# Mutating a minibinder against ferrous iron transport protein A

The target is ferrous iron transport protein A from unclassified Deltaproteobacteria: MMKYTPLPTPTVTSNEPIELSSLSVGDAAVITSVIQDSTMRRLQALGFVPGTAIRVIRRAPLGDPTEYELRGTRISLRKNEARRIRIQLSA

The starting binder is: SIAEEIWDTLAAIQRAGDDRDKDRLRRLRSRLEELGNEMAAAPRVSPQARYIFAHARKAVEEALSQ

The two are predicted to dock like this:
């Protein structure tokens, strides 16, 4: 029987990208990257590209979709779309 | 705006589906059809309006099928 091995020390590993879908209403962020596929090309044409500031405006009652504001316009995304967008929080 | 009306309709659809209120869902489907007709008649329709309309139509039909 193996002796108990202590869990690794919790680490402050801050390198994992934050997904846009994890933000709360009212949060602001800057897009850092977008996972490419054919469904995301339309959104990139609307301004979901690295460097764009984005704010979470509201969420539908069942939690999906979410409305975002960027570049003076509002665009709604489903959670499966928003999780493909990486951001850095604007604190 | 038509996008705001569609959003409000989607939100109502989600609440009515959660309540299993099929009569309200049918009325909301009719409202959504009216908004679709307004979009078809408009000279320009925003991408956000089209996106939310497609989502709302799928949501109401799924809720009515349950």
């Amino acid at each position: 029987m193996m002796k108990y091995t202590p869990l690794p020390t919790p680490t402050v590993t801050s390198n994992e990208p934050i997904e846009l879908s994890s933000l709360s209403v009212g949060d602001a962020a800057v897009i850092t990257s977008v996972i490419q596929d054919s469904t995301m090309r339309r959104l990139q044409a609307l301004g979901f590209v690295p460097g764009t500031a984005i704010r979470v405006i509201r969420r539908a009652p069942l939690g999906d979709p979410t409305e975002y504001e960027l570049r003076g316009t509002r665009i709604s995304l489903r959670k499966n779309e928003a999780r493909r967008i990486r951001i850095q929080l604007s604190a | 705006s038509i996008a705001e009306e569609i959003w409000d309709t989607l939100a109502a659809i989600q609440r009515a589906g959660d309540d299993r209120d099929k009569d309200r869902l049918r009325r909301l489907r009719s409202r959504l059809e009216e908004l679709g007709n307004e979009m078809a008649a408009a000279p320009r329709v925003s991408p956000q309006a089209r996106y939310i309309f497609a989502h709302a139509r799928k949501a109401v039909e799924e809720a009515l099928s349950q």

All structures and binding effects here come from computation, not from measurement.

## Design 1: Q to N at position 48

Q: Binder Q48, in helix 3, rests against target R74 and I75. Is a gain, a loss or no change predicted from shortening it to N?

A: A large predicted gain. N48 keeps that packing and adds hydrogen bonds to target E67 and S76, including the S76 backbone. Elsewhere, binder P47 loses contact with target L46, and binder H55 and K58 with target R78. The shorter side chain probably places its amide better among the polar groups. This design becomes the parent sequence.

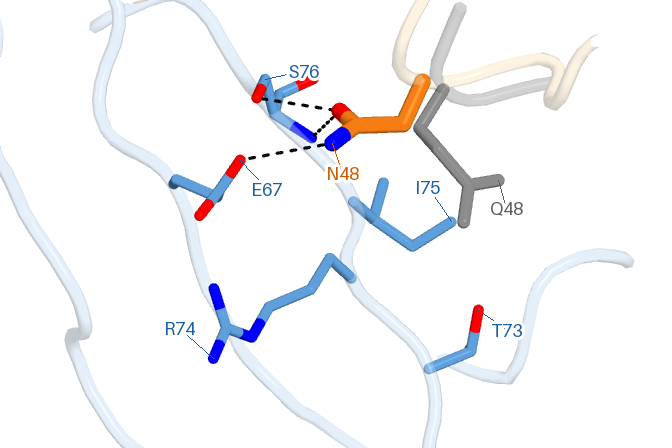
Q to N at position 48, with the old side chain gray, the new one orange, and target E67, T73, R74, I75 and S76 blue. The close-ups each come from a single predicted structure, whose polar contacts are dashed; the description keeps to bonds found in a majority of the models.

## Design 2: N to H at position 48

Q: Binder N48 now hydrogen-bonds to target E67 and S76. With H in its place, would you call the binder stronger or weaker?

A: Much weaker, by prediction. H48 still hydrogen-bonds to both residues and packs against them and target R74 and I75, but the bond to the S76 backbone is gone. That bond may be what the larger ring cannot replace. N48 stays.

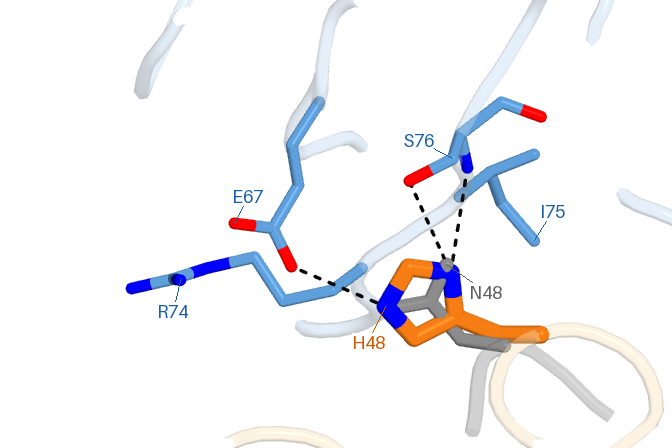
N to H at position 48, beside target E67, R74, I75 and S76.

## Design 3: N to D at position 48

Q: The amide of binder N48 bonds to target E67 and S76. Does D, similar in shape but negatively charged, favour or disfavour binding?

A: It strongly disfavours predicted binding, and no reliable bound structure emerges. D lacks the amide's hydrogen-bond donor and would put a negative charge beside target E67, either of which could explain the loss.

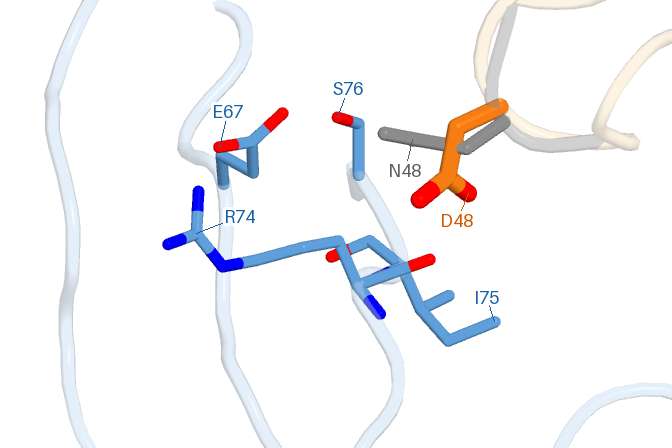
N to D at position 48, overlaid on the parent's pose with target E67, R74, I75 and S76.

## Design 4: N to L at position 48

Q: Besides hydrogen-bonding, binder N48 lies against target R74 and I75. What would you expect from hydrophobic L?

A: Expect much weaker binding. The binder's placement becomes uncertain. The L side chain cannot form hydrogen bonds, so it probably leaves target E67 and S76 short of a partner.

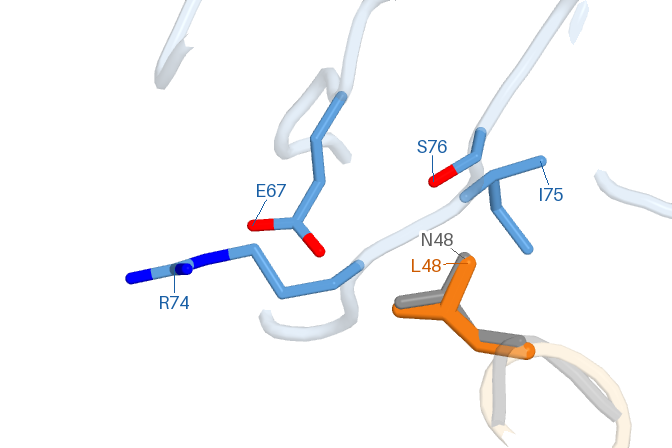
N to L at position 48, laid onto the parent's pose beside target E67, R74, I75 and S76.

## Design 5: Q to M at position 14

Q: Binder Q14, in helix 1, touches target P61 and L62 and hydrogen-bonds to the backbone of L62 and D64 in the same loop. After mutation to M, how well does the design bind?

A: Far less well, the prediction says, with no dependable pose. M has similar reach but no amide, which suggests that the bonds to the loop backbone matter. Q14 stays.

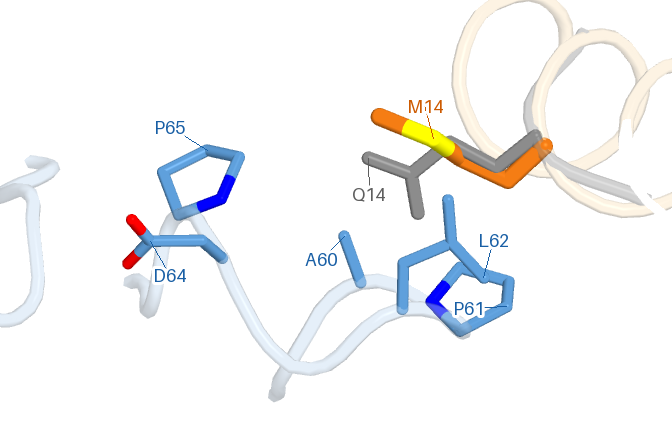
Q to M at position 14, overlaid on the parent's pose with target A60, P61, L62, D64 and P65.

## Design 6: Q to Y at position 14

Q: Binder Q14 bonds to the backbone of target L62 and D64. Can you tell whether Y, an aromatic ring with a hydroxyl, damages the interface?

A: Yes, predicted binding suffers badly, and the complex is too uncertain to assign contacts. The bulky, rigid ring probably cannot put its hydroxyl where the amide meets the loop.

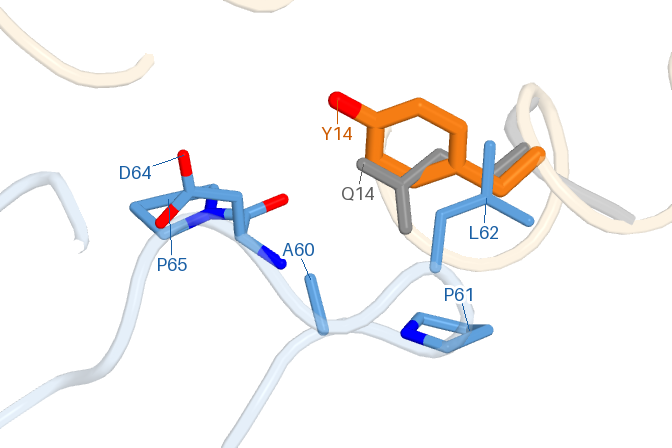
Q to Y at position 14, laid onto the parent's pose near target A60, P61, L62, D64 and P65.

## Design 7: N to Y at position 48

Q: Binder N48 sits among target E67, R74, I75 and S76. Gain, loss or no change from Y?

A: A large computed loss, with no trustworthy placement of the binder. Y is likely too big to reproduce the close hydrogen bonds of N.

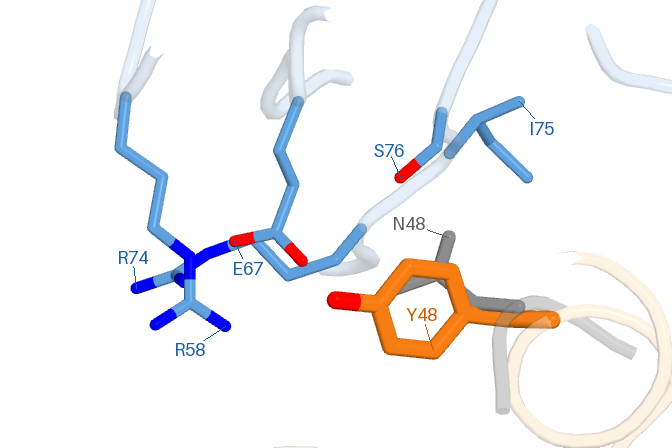
N to Y at position 48, overlaid on the parent's pose with target R58, E67, R74, I75 and S76.

## Design 8: N to M at position 48

Q: Binder N48 packs against target R74 and I75 while bonding to E67 and S76. Would flexible M make a stronger or weaker binder?

A: A far weaker one is predicted, and its bound arrangement is unresolved. Flexibility apparently does not compensate for losing the amide. The parent sequence keeps N48.

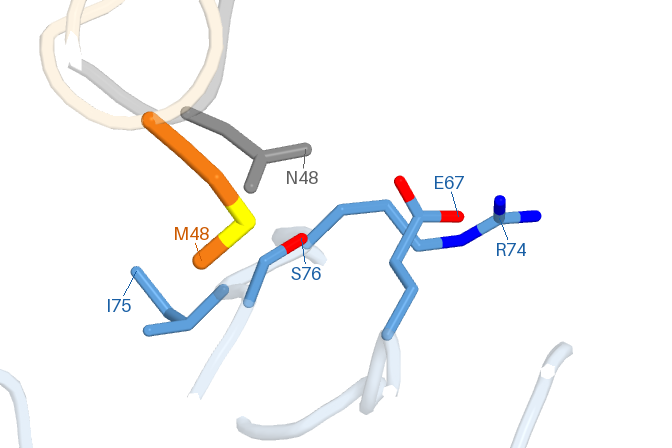
N to M at position 48, superimposed on the parent's pose with target E67, R74, I75 and S76.

## Design 9: Y to K at position 51

Q: Binder Y51, in helix 3, leans on target S76 and hydrogen-bonds to the backbone of target R78. Does K here favour or disfavour binding?

A: It heavily disfavours modelled binding, leaving no reliable pose to inspect. K removes the aromatic surface and hydroxyl and may bring positive charge near target R78. Any of these could contribute. Y51 stays.

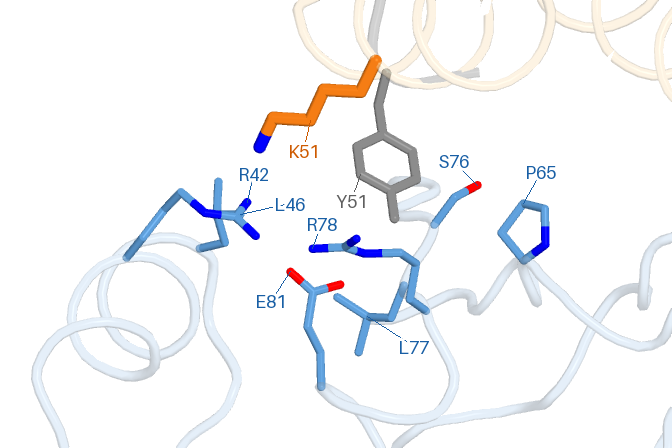
Y to K at position 51, overlaid on the parent's pose with target R42, L46, P65, S76, L77, R78 and E81.

## Design 10: Q to N at position 14

Q: Binder Q14 reaches the backbone of target L62 and D64. What would you expect from N, the same amide on a shorter side chain?

A: Expect much weaker binding, with no clear bound structure. N probably falls short of the loop. Together with M and Y, this suggests that the position needs both the amide and the length of Q, which is retained.

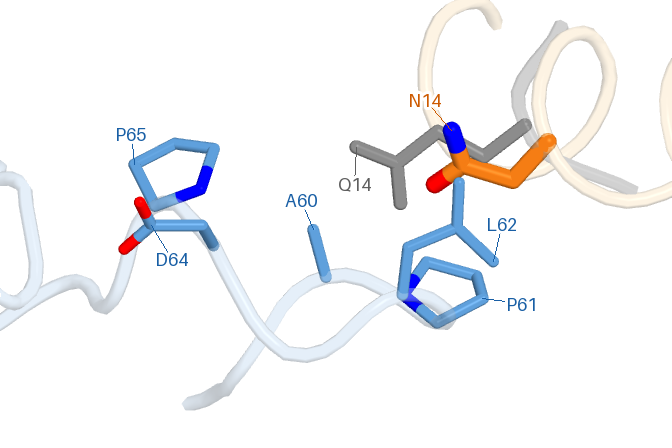
Q to N at position 14, superimposed on the parent's pose with target A60, P61, L62, D64 and P65.

## Design 11: A to D at position 59

Q: Binder A59, in helix 3, has no consistent contact with the target. After mutation to D, how well does the design bind?

A: Better than before, by prediction. D59 has no consistent contact in this design either, although binder H55 regains its packing against target R78. Longer-range attraction to that arginine is plausible, but the contacts do not establish the cause. D59 joins N48 in the parent sequence.

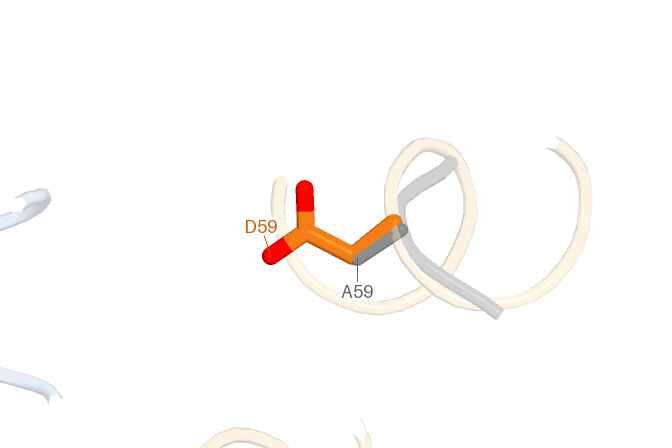
A to D at position 59, with no target residue near enough to draw.

## Design 12: W to F at position 7

Q: Binder W7, in helix 1, lies across target R58, R59, A60, P65 and E67. Does mutation to F damage the interface?

A: Yes, predicted binding suffers greatly. F7 touches target R58, R59 and A60 but no longer P65 or E67. Binder E4 also loses its salt bridge to target R58, and binder Y51 and H55 lose packing against target L77 and R78, respectively. The smaller ring probably covers too little surface to seat the binder as well. W7 stays.

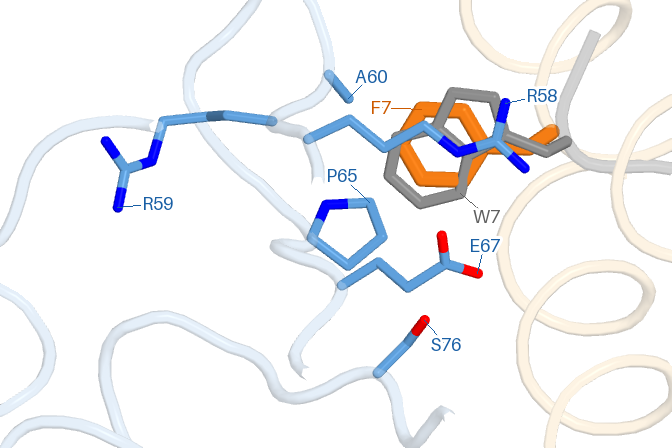
W to F at position 7, with target R58, R59, A60, P65, E67 and S76.

## Design 13: A to M at position 11

Q: Binder A11, in helix 1, touches target P61. Gain, loss or no change from the longer M?

A: Essentially no predicted change. M11 also touches only P61, so its extra length seems to find nothing useful. The parent sequence keeps A11.

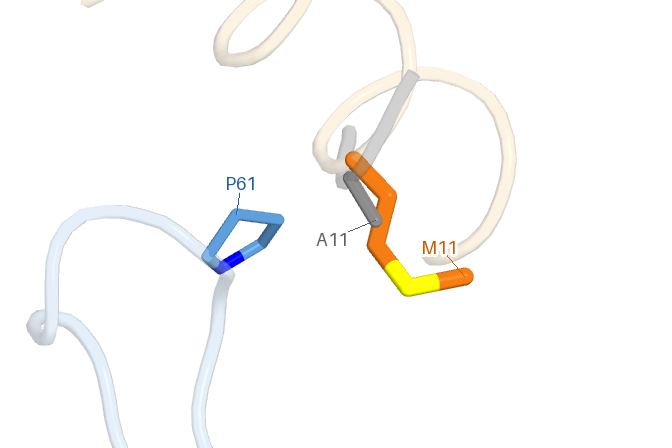
A to M at position 11, beside target P61.

## Design 14: K to E at position 58

Q: In the current parent sequence, binder K58 in helix 3 sits near target R78, which is also positive. With E here, would you call the binder stronger or weaker?

A: Stronger, as modelled. E58 forms a salt bridge with R78, likely turning repulsion into attraction. Binder P47 also regains target L46, while binder Y51 picks up target L43 and I75 and gives up its packing against S76 and its hydrogen bonds to E81 and the R78 backbone. E58 is carried into the parent sequence.

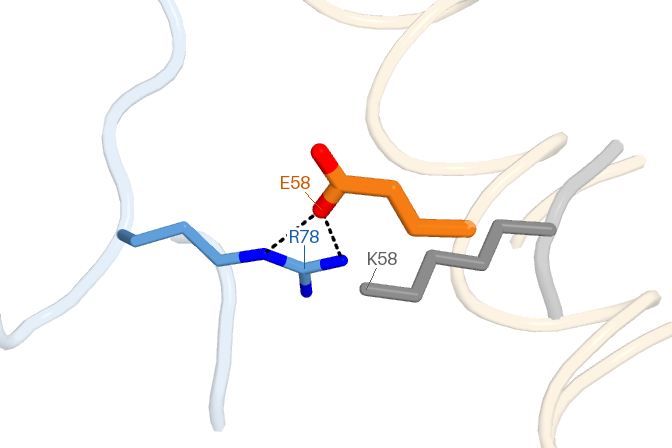
K to E at position 58, beside target R78.

## Design 15: P to T at position 47

Q: Binder P47, in helix 3, rests against target L46. Does T favour or disfavour binding?

A: It does neither appreciably in the prediction. T47 keeps the L46 contact and also reaches target I75, but that extra packing apparently brings little net benefit. P47 stays.

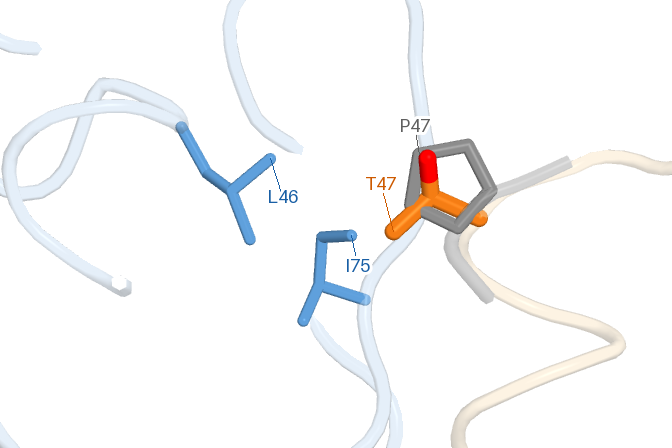
P to T at position 47, with target L46 and I75.

## Design 16: W to F at position 7, with E58 present

Q: Binder W7 now covers target R58, R59, A60 and E67. What would you expect from F in this parent sequence?

A: Expect much weaker binding again. F7 retains target R58 and A60 but loses R59 and E67. In both backgrounds, the breadth of the W ring appears to matter.

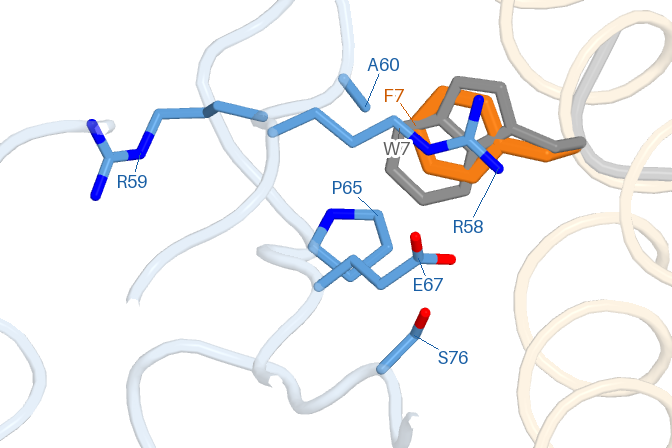
W to F at position 7, beside target R58, R59, A60, P65, E67 and S76.

## Design 17: W to E at position 7

Q: The target patch under binder W7 includes positive R58 and R59 as well as A60 and E67. After mutation to E, how well does the design bind?

A: Far less well, by prediction, and it cannot be placed with confidence. Any attraction to the arginines probably fails to replace the ring's packing, and target E67 may repel the new charge. W7 stays.

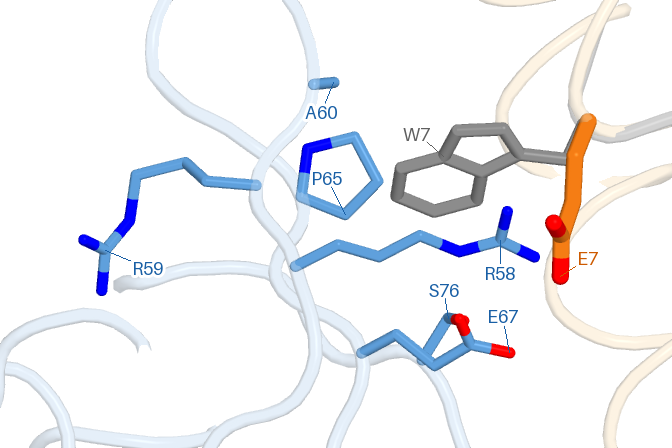
W to E at position 7, overlaid on the parent's pose with target R58, R59, A60, P65, E67 and S76.

## What this target wants from a binder

The best overall is design 14, which combines Q to N at position 48, A to D at position 59 and K to E at position 58. It is predicted to bind far better than the starting binder, with a confidently modelled interface.

Its sequence is: SIAEEIWDTLAAIQRAGDDRDKDRLRRLRSRLEELGNEMAAAPRVSPNARYIFAHAREDVEEALSQ

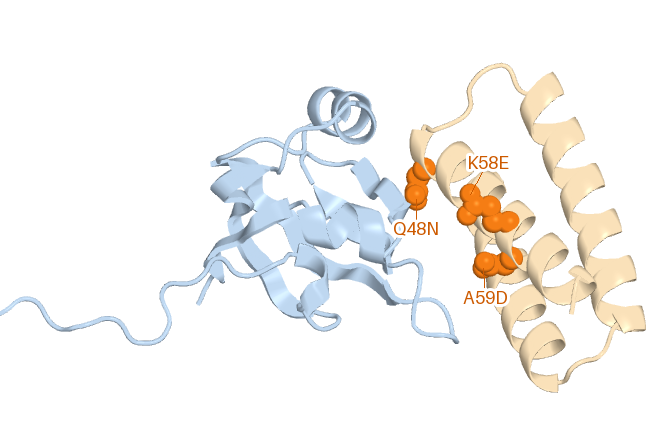
The whole final complex, with the target pale blue, the binder pale orange and side chains that differ from the start as orange spheres.

On binder helix 1, the predictions favour a broad aromatic W at position 7, spread over target R58, R59, A60 and E67, and Q at position 14, whose amide reaches the backbone of target L62 and D64. On helix 3, they favour the shorter amide of N at position 48, bonded to target E67 and S76, and aromatic Y at position 51, which ends up against target L43, L46, I75 and L77.

They also favour acidic side chains at binder positions 58 and 59. In the final model, both form salt bridges with target R78, which binder H55 also contacts. Binder positions 11 and 47 look more tolerant, accepting M and T, respectively, with little predicted effect.

The predictions argue against F or E at position 7, K at position 51, and positive charge facing target R78. They also disfavour every tested alternative to Q14 and N48, including the other amide: each site appears to need its hydrogen-bonding group held at a particular distance from the helix.